Scientist: The target is the antibiotic biosynthesis monooxygenase from a Saprospiraceae bacterium.

Target sequence: MIRRIVRMHFLETYVPEFIRLFNERKGHILNFPGCVSLELYQDADTPGVWYTWSSWQSVEDLEHYRQSPFFRDTWKSIKPQFLVPPQAFTLRSENE

Starting binder: DPEKFIYISWLFTKLFYAAKDTASVGEKKDIIFYIIDLLEKLRKEADEELARRIEKAIKKFGKKGKEKESKKSIVALMDEFADDLNDIELKYI

Structure prediction before any mutation:
Amino acid sequence: MIRRIVRMHFLETYVPEFIRLFNERKGHILNFPGCVSLELYQDADTPGVWYTWSSWQSVEDLEHYRQSPFFRDTWKSIKPQFLVPPQAFTLRSENE
Amino acid sequence: DPEKFIYISWLFTKLFYAAKDTASVGEKKDIIFYIIDLLEKLRKEADEELARRIEKAIKKFGKKGKEKESKKSIVALMDEFADDLNDIELKYI
């Protein structure tokens, strides 16, 4: 199982729009082949900092999602709103 | 290291969106040259795959910029360059 964490730092005034967009698109992401789970977290100390935490059956499934027009369009829409460069981590469980 | 590419791609997006409606053509070109300089420095230290993708994007932009008979504005060329950088970034996000 592959875990993917994406850290995004938005201007606080954009946060409501980001949450709306995430909730609008969450179901479609969960329907991609190999998507196991998807959650959204806010940083406890910094209101503009948000994390998506997703799980995928394989690196190939994650890659197919990342290369999709759906992800491309989503990323293009939110990227201008980042206050700092985004960070992404792709993690493998040793025992999962 | 893809983190340096992600930074440069983000920086271009921020500079482009800040300048596209208000900056002069010369100021827009300064932004492009600055970003290309950063990308060239990264290309020299990047792995073969990232270096190849960076080189391709720079050559594509240079080729389109030399087509002066083209009626594309500087803003349209910058938008296409941003799209090409985003496509590279998607490999790592």

None of these binders has been made or tested, so every structure and outcome is a prediction.

In the first round, is the binder with S9E and L90R an upgrade?

Colleague: No, a large predicted downgrade, with no reliable bound structure. In the starting design, S9 hydrogen-bonds to the target's K79, and L90 rests against its F71, R72 and W75. An arginine may suit that aromatic, already positive patch poorly, but either edit could be responsible.

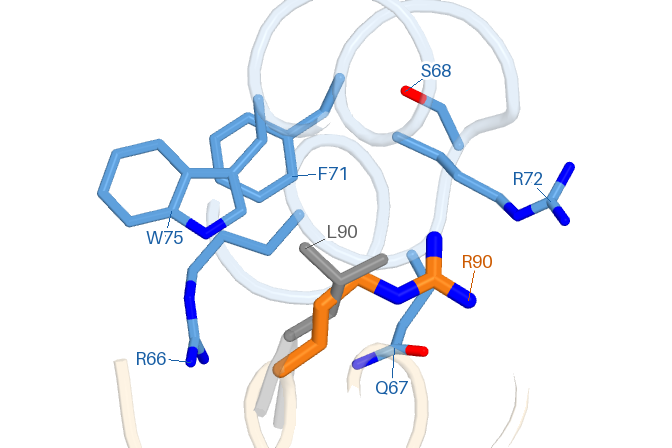
L90R beside target residues R66, F71, R72 and W75, with the old side chain gray, the new one orange and the target's residues blue. Here and below, any dashes link polar atoms that lie close in one sampled model; the description keeps to bonds found in a majority of the models.

Scientist: Is the variant with E89W and L90Y an upgrade or a downgrade?

Colleague: A predicted downgrade. E89 hydrogen-bonds to the target's W75 and forms a salt bridge with its K79. Tryptophan lies against both, and against P86, but makes neither bond. Y90 gains backbone hydrogen bonds involving the target's R66 and R72 while losing W75. The binder's I6 and K91 also lose contacts, so the added bulk may disturb the fit. The starting design remains the current lead.

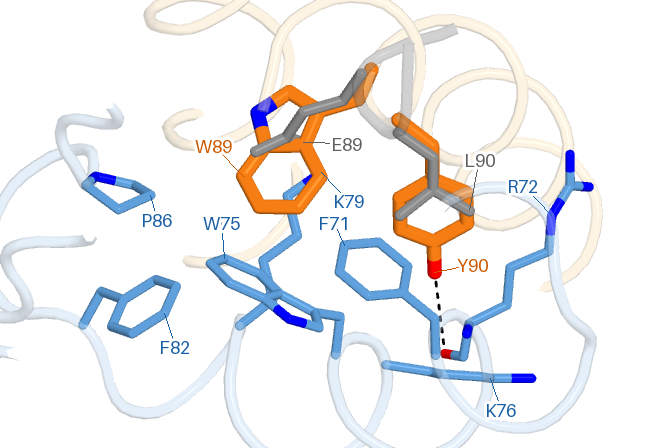
E89W and L90Y among target residues F71, R72, W75, K79 and P86.

Scientist: How does K14F with E89D compare with the current lead?

Colleague: It probably outperforms it, and becomes the current lead. The shorter D89 keeps glutamate's bonds to the target's W75 and K79. F14 gives up lysine's hydrogen bonds to the target backbone at P80 and F82, and only grazes F82 and L83. Elsewhere, the binder's N86 picks up the target's W75, and I93 trades F71 for A88, while K91 loses its bonds. Neither edit can be credited alone.

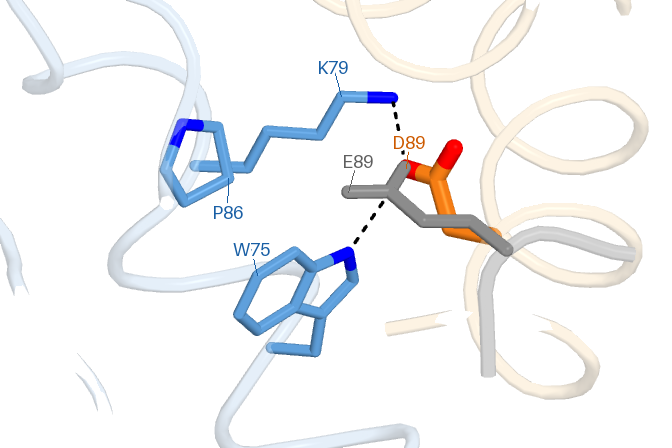
E89D beside target residues W75, K79 and P86.

Scientist: Is binding better after W10S, or not?

Colleague: It's predicted to be far worse, with no dependable bound arrangement. W10, in the binder's first helix, covers the target's loop from F82 to P85 and hydrogen-bonds to the backbone of F82 and V84. Serine is presumably too small to replace that broad hydrophobic surface or reach those bonds.

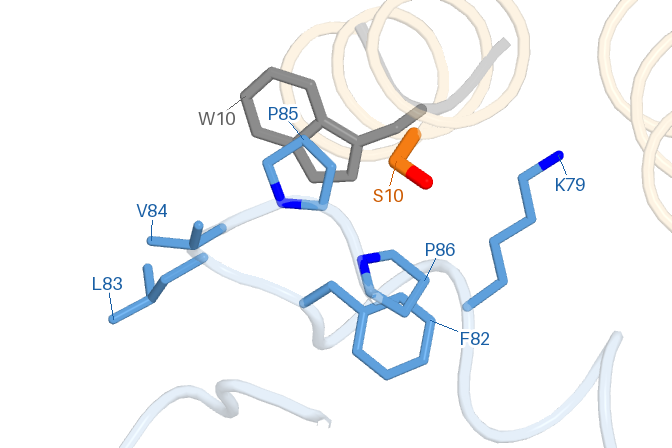
W10S against target residues F82, L83, V84 and P85.

Scientist: Is binding preserved, improved or reduced following F14M and L90V?

Colleague: Preserved, in the prediction, so the current lead stays. M14 settles against the target's P80, replacing phenylalanine's faint contacts. V90, in the fourth helix, keeps the target's F71 and R72 but loses W75 and a backbone bond to Q67. A smaller hydrophobic residue seems tolerable there, though gains elsewhere, such as binder T13 bonding to target K79, may compensate.

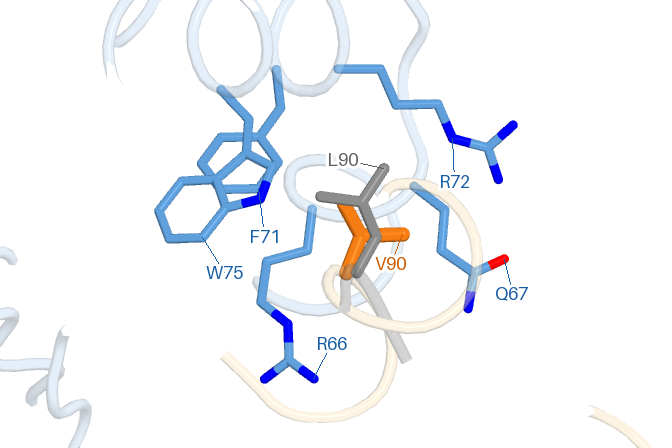
L90V beside target residues F71, R72 and W75.

Scientist: What do S9I and D89H do to target engagement?

Colleague: Probably much weaker engagement, and the complex can't be modelled with confidence. Both original residues bond to the target's K79. Isoleucine has no hydroxyl and histidine no negative charge, so the pair may deprive that lysine of its partners. Their separate effects are unknown.

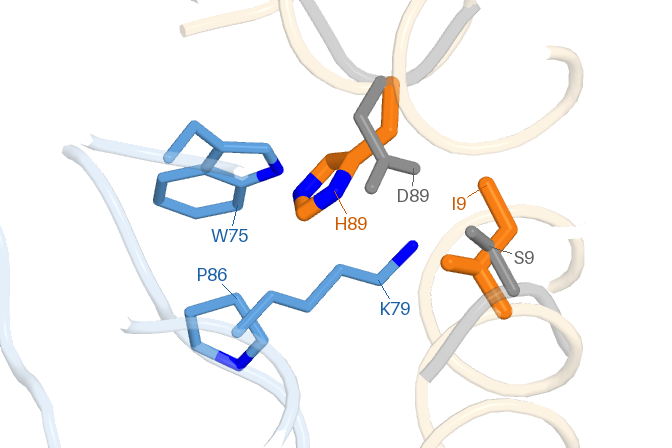
D89H and S9I, with the variant laid onto the earlier design's pose, near target residues W75, K79 and P86.

Scientist: Is A82D an upgrade?

Colleague: Yes, a predicted upgrade, and it joins the current lead. A82, in the binder's fourth helix, has no lasting target contact, and aspartate only brushes the target's K79. However, the binder's T13 and the backbone of S9 gain hydrogen bonds to that lysine, and I93 regains the target's F71. Extra negative charge near a positive surface may help even without a firm salt bridge.

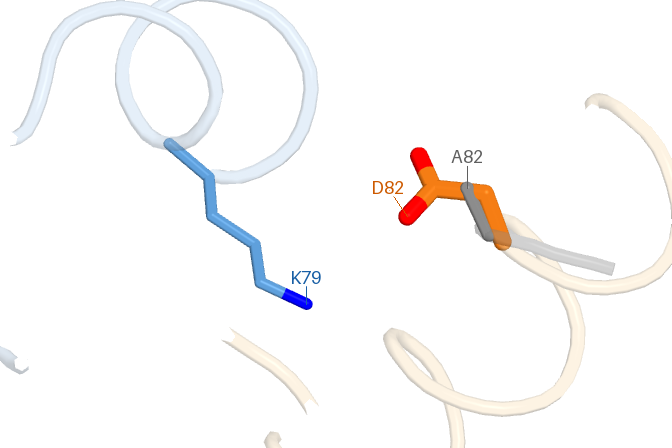
A82D near target residue K79.

Scientist: Is the L90F variant an upgrade or a downgrade?

Colleague: Neither; a sideways move is predicted, and it isn't kept. Phenylalanine meets the same target residues as leucine, F71, R72 and W75, but the backbone bonds to R66 and Q67 disappear. The binder's D79 gains a salt bridge to the target's K76, while D89 and I93 lose some packing. These changes may cancel out.

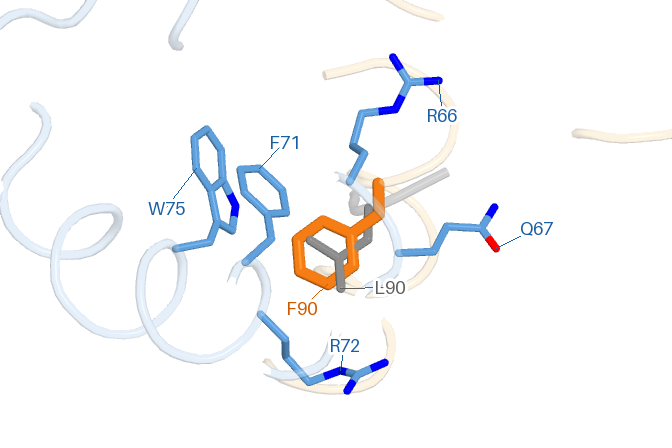
L90F among target residues R66, Q67, F71, R72 and W75.

Scientist: How does L90F fare against the current lead when paired with D89E?

Colleague: It probably matches it, so the current lead is unchanged. E89 reproduces aspartate's bonds to the target's W75 and K79. F90 covers leucine's patch, this time keeping the backbone bond to the target's R66. The bridge from binder D79 to target K76 appears again, while binder N86 loses target W75.

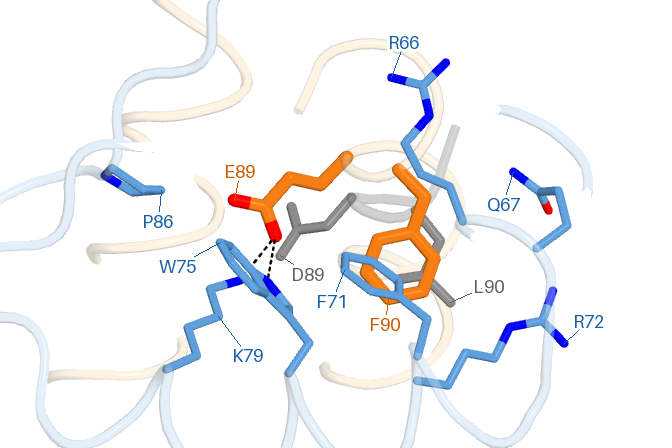
L90F and D89E beside target residues R66, F71, R72, W75 and K79.

Scientist: Is binding better after F14K and L90F, or not?

Colleague: Better, by the prediction, and both edits enter the current lead. F14 only skims the target's F82, whereas the restored lysine hydrogen-bonds to the backbone of P80 and F82. F90 keeps the aromatic patch, and binder D79 bridges to target K76. Since L90F alone is neutral on the same design, the lysine likely makes the difference. That may depend on context, because the earlier pair that removes it also comes out ahead.

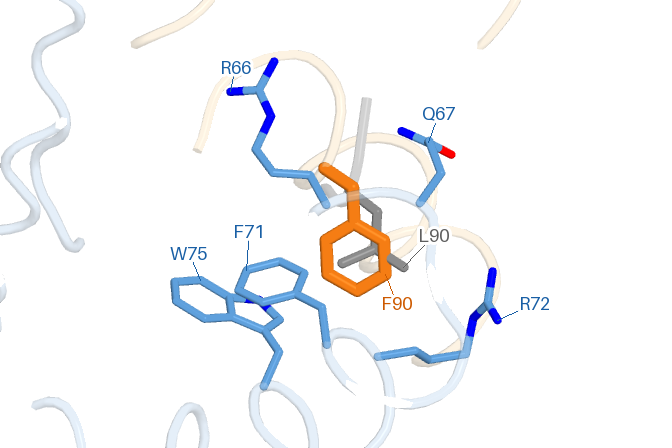
L90F against target residues R66, F71, R72 and W75.

Scientist: Is binding preserved, improved or reduced following D89E alone?

Colleague: It's expected to be preserved, and D89 stays. Both acids bond to the target's W75 and K79. Glutamate adds packing against W75, but the binder's N86 loses its own, and S9 loses its backbone bond to K79. The carboxylate seems to matter more than the chain length.

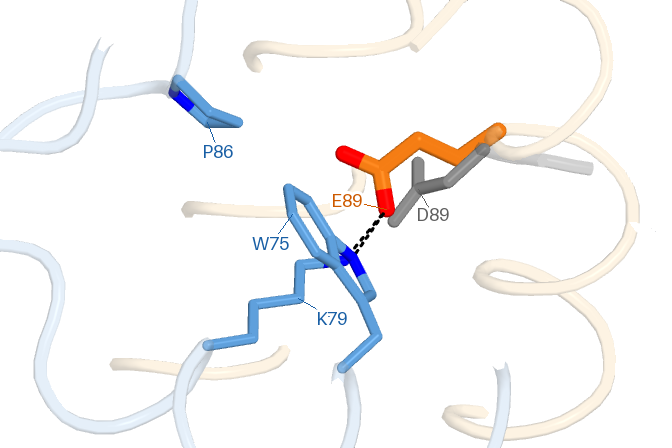
D89E beside target residues W75, K79 and P86.

Scientist: What does Y17H do to target engagement?

Colleague: Probably no change, so it isn't adopted. Tyrosine and histidine both lie against the target's P80 from the binder's first helix. The smaller ring appears sufficient for that contact.

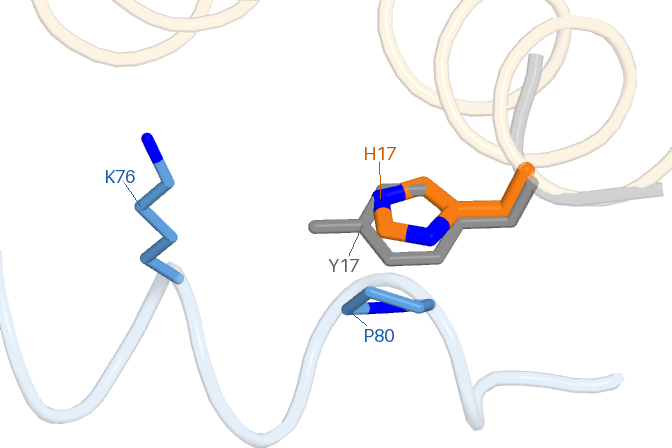
Y17H near target residues K76 and P80.

Scientist: Is Y17R with D87Q an upgrade?

Colleague: No, a large predicted downgrade. R17 still lies against the target's P80, but Q87 replaces a salt bridge to the target's R72 with glancing contacts at Q67 and R72. Adding a positive charge while removing a negative one may be unfavorable opposite so many basic residues, though I can't divide the loss between the edits.

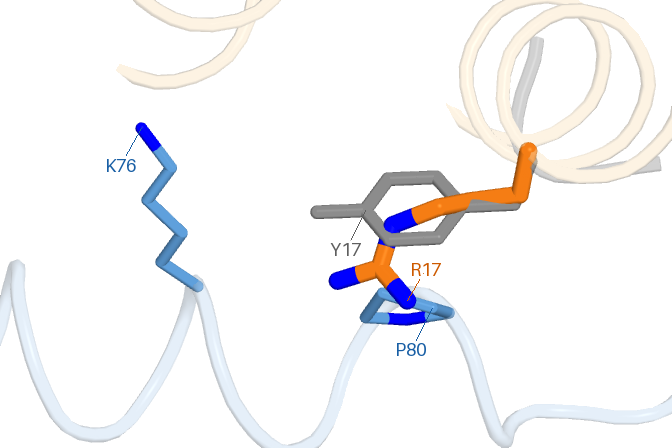
Y17R near target residues K76 and P80.

Scientist: Is the variant with T13E and F90S an upgrade or a downgrade?

Colleague: A steep predicted downgrade, leaving no trustworthy bound structure. T13 hydrogen-bonds to the target's K79 and fits against K79 and P80, where glutamate may be too long. Serine at 90 would give up most of the hydrophobic contact with the target's F71 and W75. Either could account for the loss.

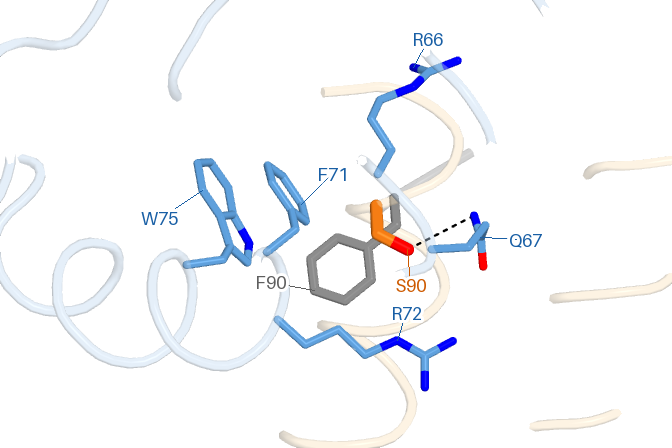
F90S beside target residues F71, R72 and W75.

Scientist: How does D87W with D89E compare with the current lead?

Colleague: It probably matches it, and isn't carried forward. W87 gives up the salt bridge to the target's R72 and leans on Q67 instead, while E89 keeps the bonds to W75 and K79. So that bridge looks replaceable, and losing it may not by itself explain the drop with Y17R and D87Q.

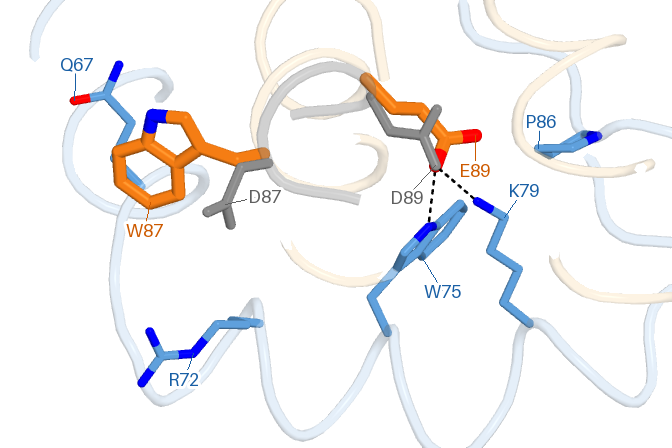
D87W and D89E among target residues Q67, R72, W75 and K79.

Scientist: Is binding better after E69H and D89E, or not?

Colleague: Not better; it's predicted to be unchanged, and the current lead stands. Position 69 is in a binder loop, and neither residue there makes lasting contact with the target. The contact changes are those of D89E alone, so E69H appears to contribute little.

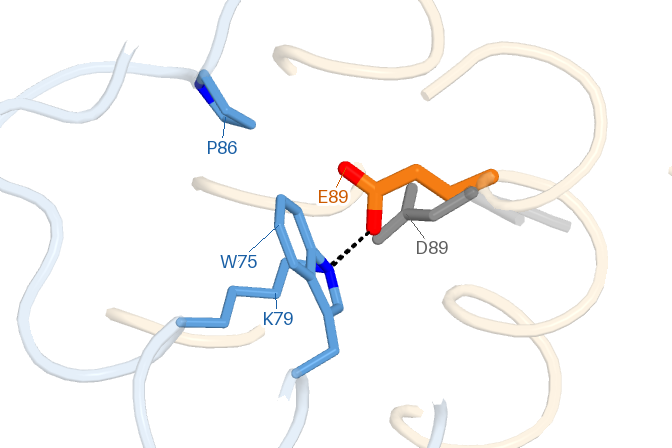
D89E next to target residues W75, K79 and P86.

Scientist: Is binding preserved, improved or reduced following K28L?

Colleague: Sharply reduced, in the prediction. Position 28 is in the binder's second helix, and neither lysine nor leucine steadily contacts the target. Binder D82 gains a salt bridge to target K79, but D79 loses target K76, D89 its hydrogen bond to W75, and I93 its contact with P86. The edit may alter how the binder's helices sit together, but the contacts don't establish a cause.

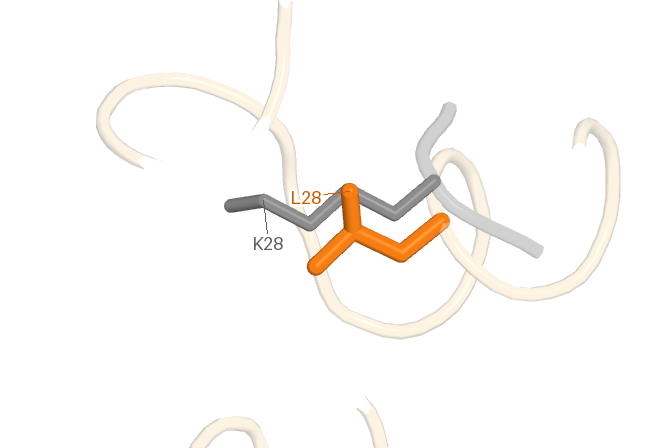
K28L, with no target residue close enough to be drawn.

Scientist: Which design is best overall?

Colleague: The one from the tenth round, which carries A82D, E89D and L90F, with K14 restored. It's predicted to bind far better than the start, with a confidently modelled interface.

Final binder: DPEKFIYISWLFTKLFYAAKDTASVGEKKDIIFYIIDLLEKLRKEADEELARRIEKAIKKFGKKGKEKESKKSIVALMDEFDDDLNDIDFKYI

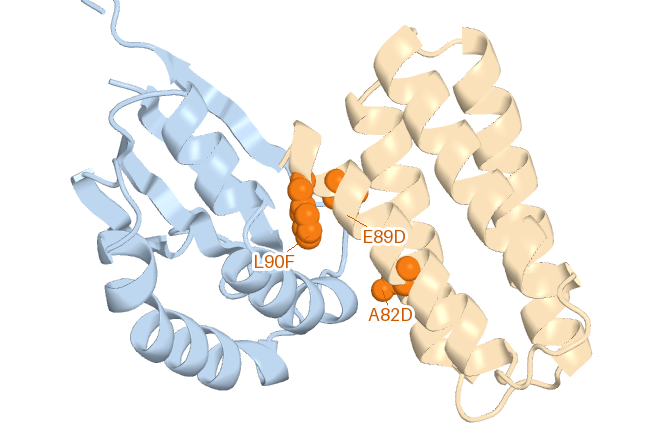
The whole final complex, with the target pale blue, the binder pale orange and the side chains that differ from the start as orange spheres.

Scientist: What does this target want from a binder?

Colleague: The predictions favor two hydrophobic anchors with polar and acidic residues around them. In the binder's first helix, W10 covers the target's F82 to P85 loop, flanked by I6 and Y7. K14 bonds to the target backbone, and either tyrosine or histidine at 17 meets the target's P80. In the fourth helix, leucine or phenylalanine at 90 meets the target's F71, R72 and W75, with valine tolerated in one pairing and the terminal I93 adding contact nearby.

The target's K79 is best served by the binder's small hydroxyl residues S9 and T13, along with N86, aspartate or glutamate at 89, and a nearby aspartate at 82. The binder's D79 and D83 pair with the target's K76, while position 87 accepts aspartate or tryptophan.

The predictions argue most directly against serine at 10 and leucine at 28, even though 28 lies away from the interface. On the weaker evidence of paired edits, they also disfavor polar or charged residues at 90, losing the acid at 89, larger residues at 9 or 13, and shifting the binding face toward positive charge.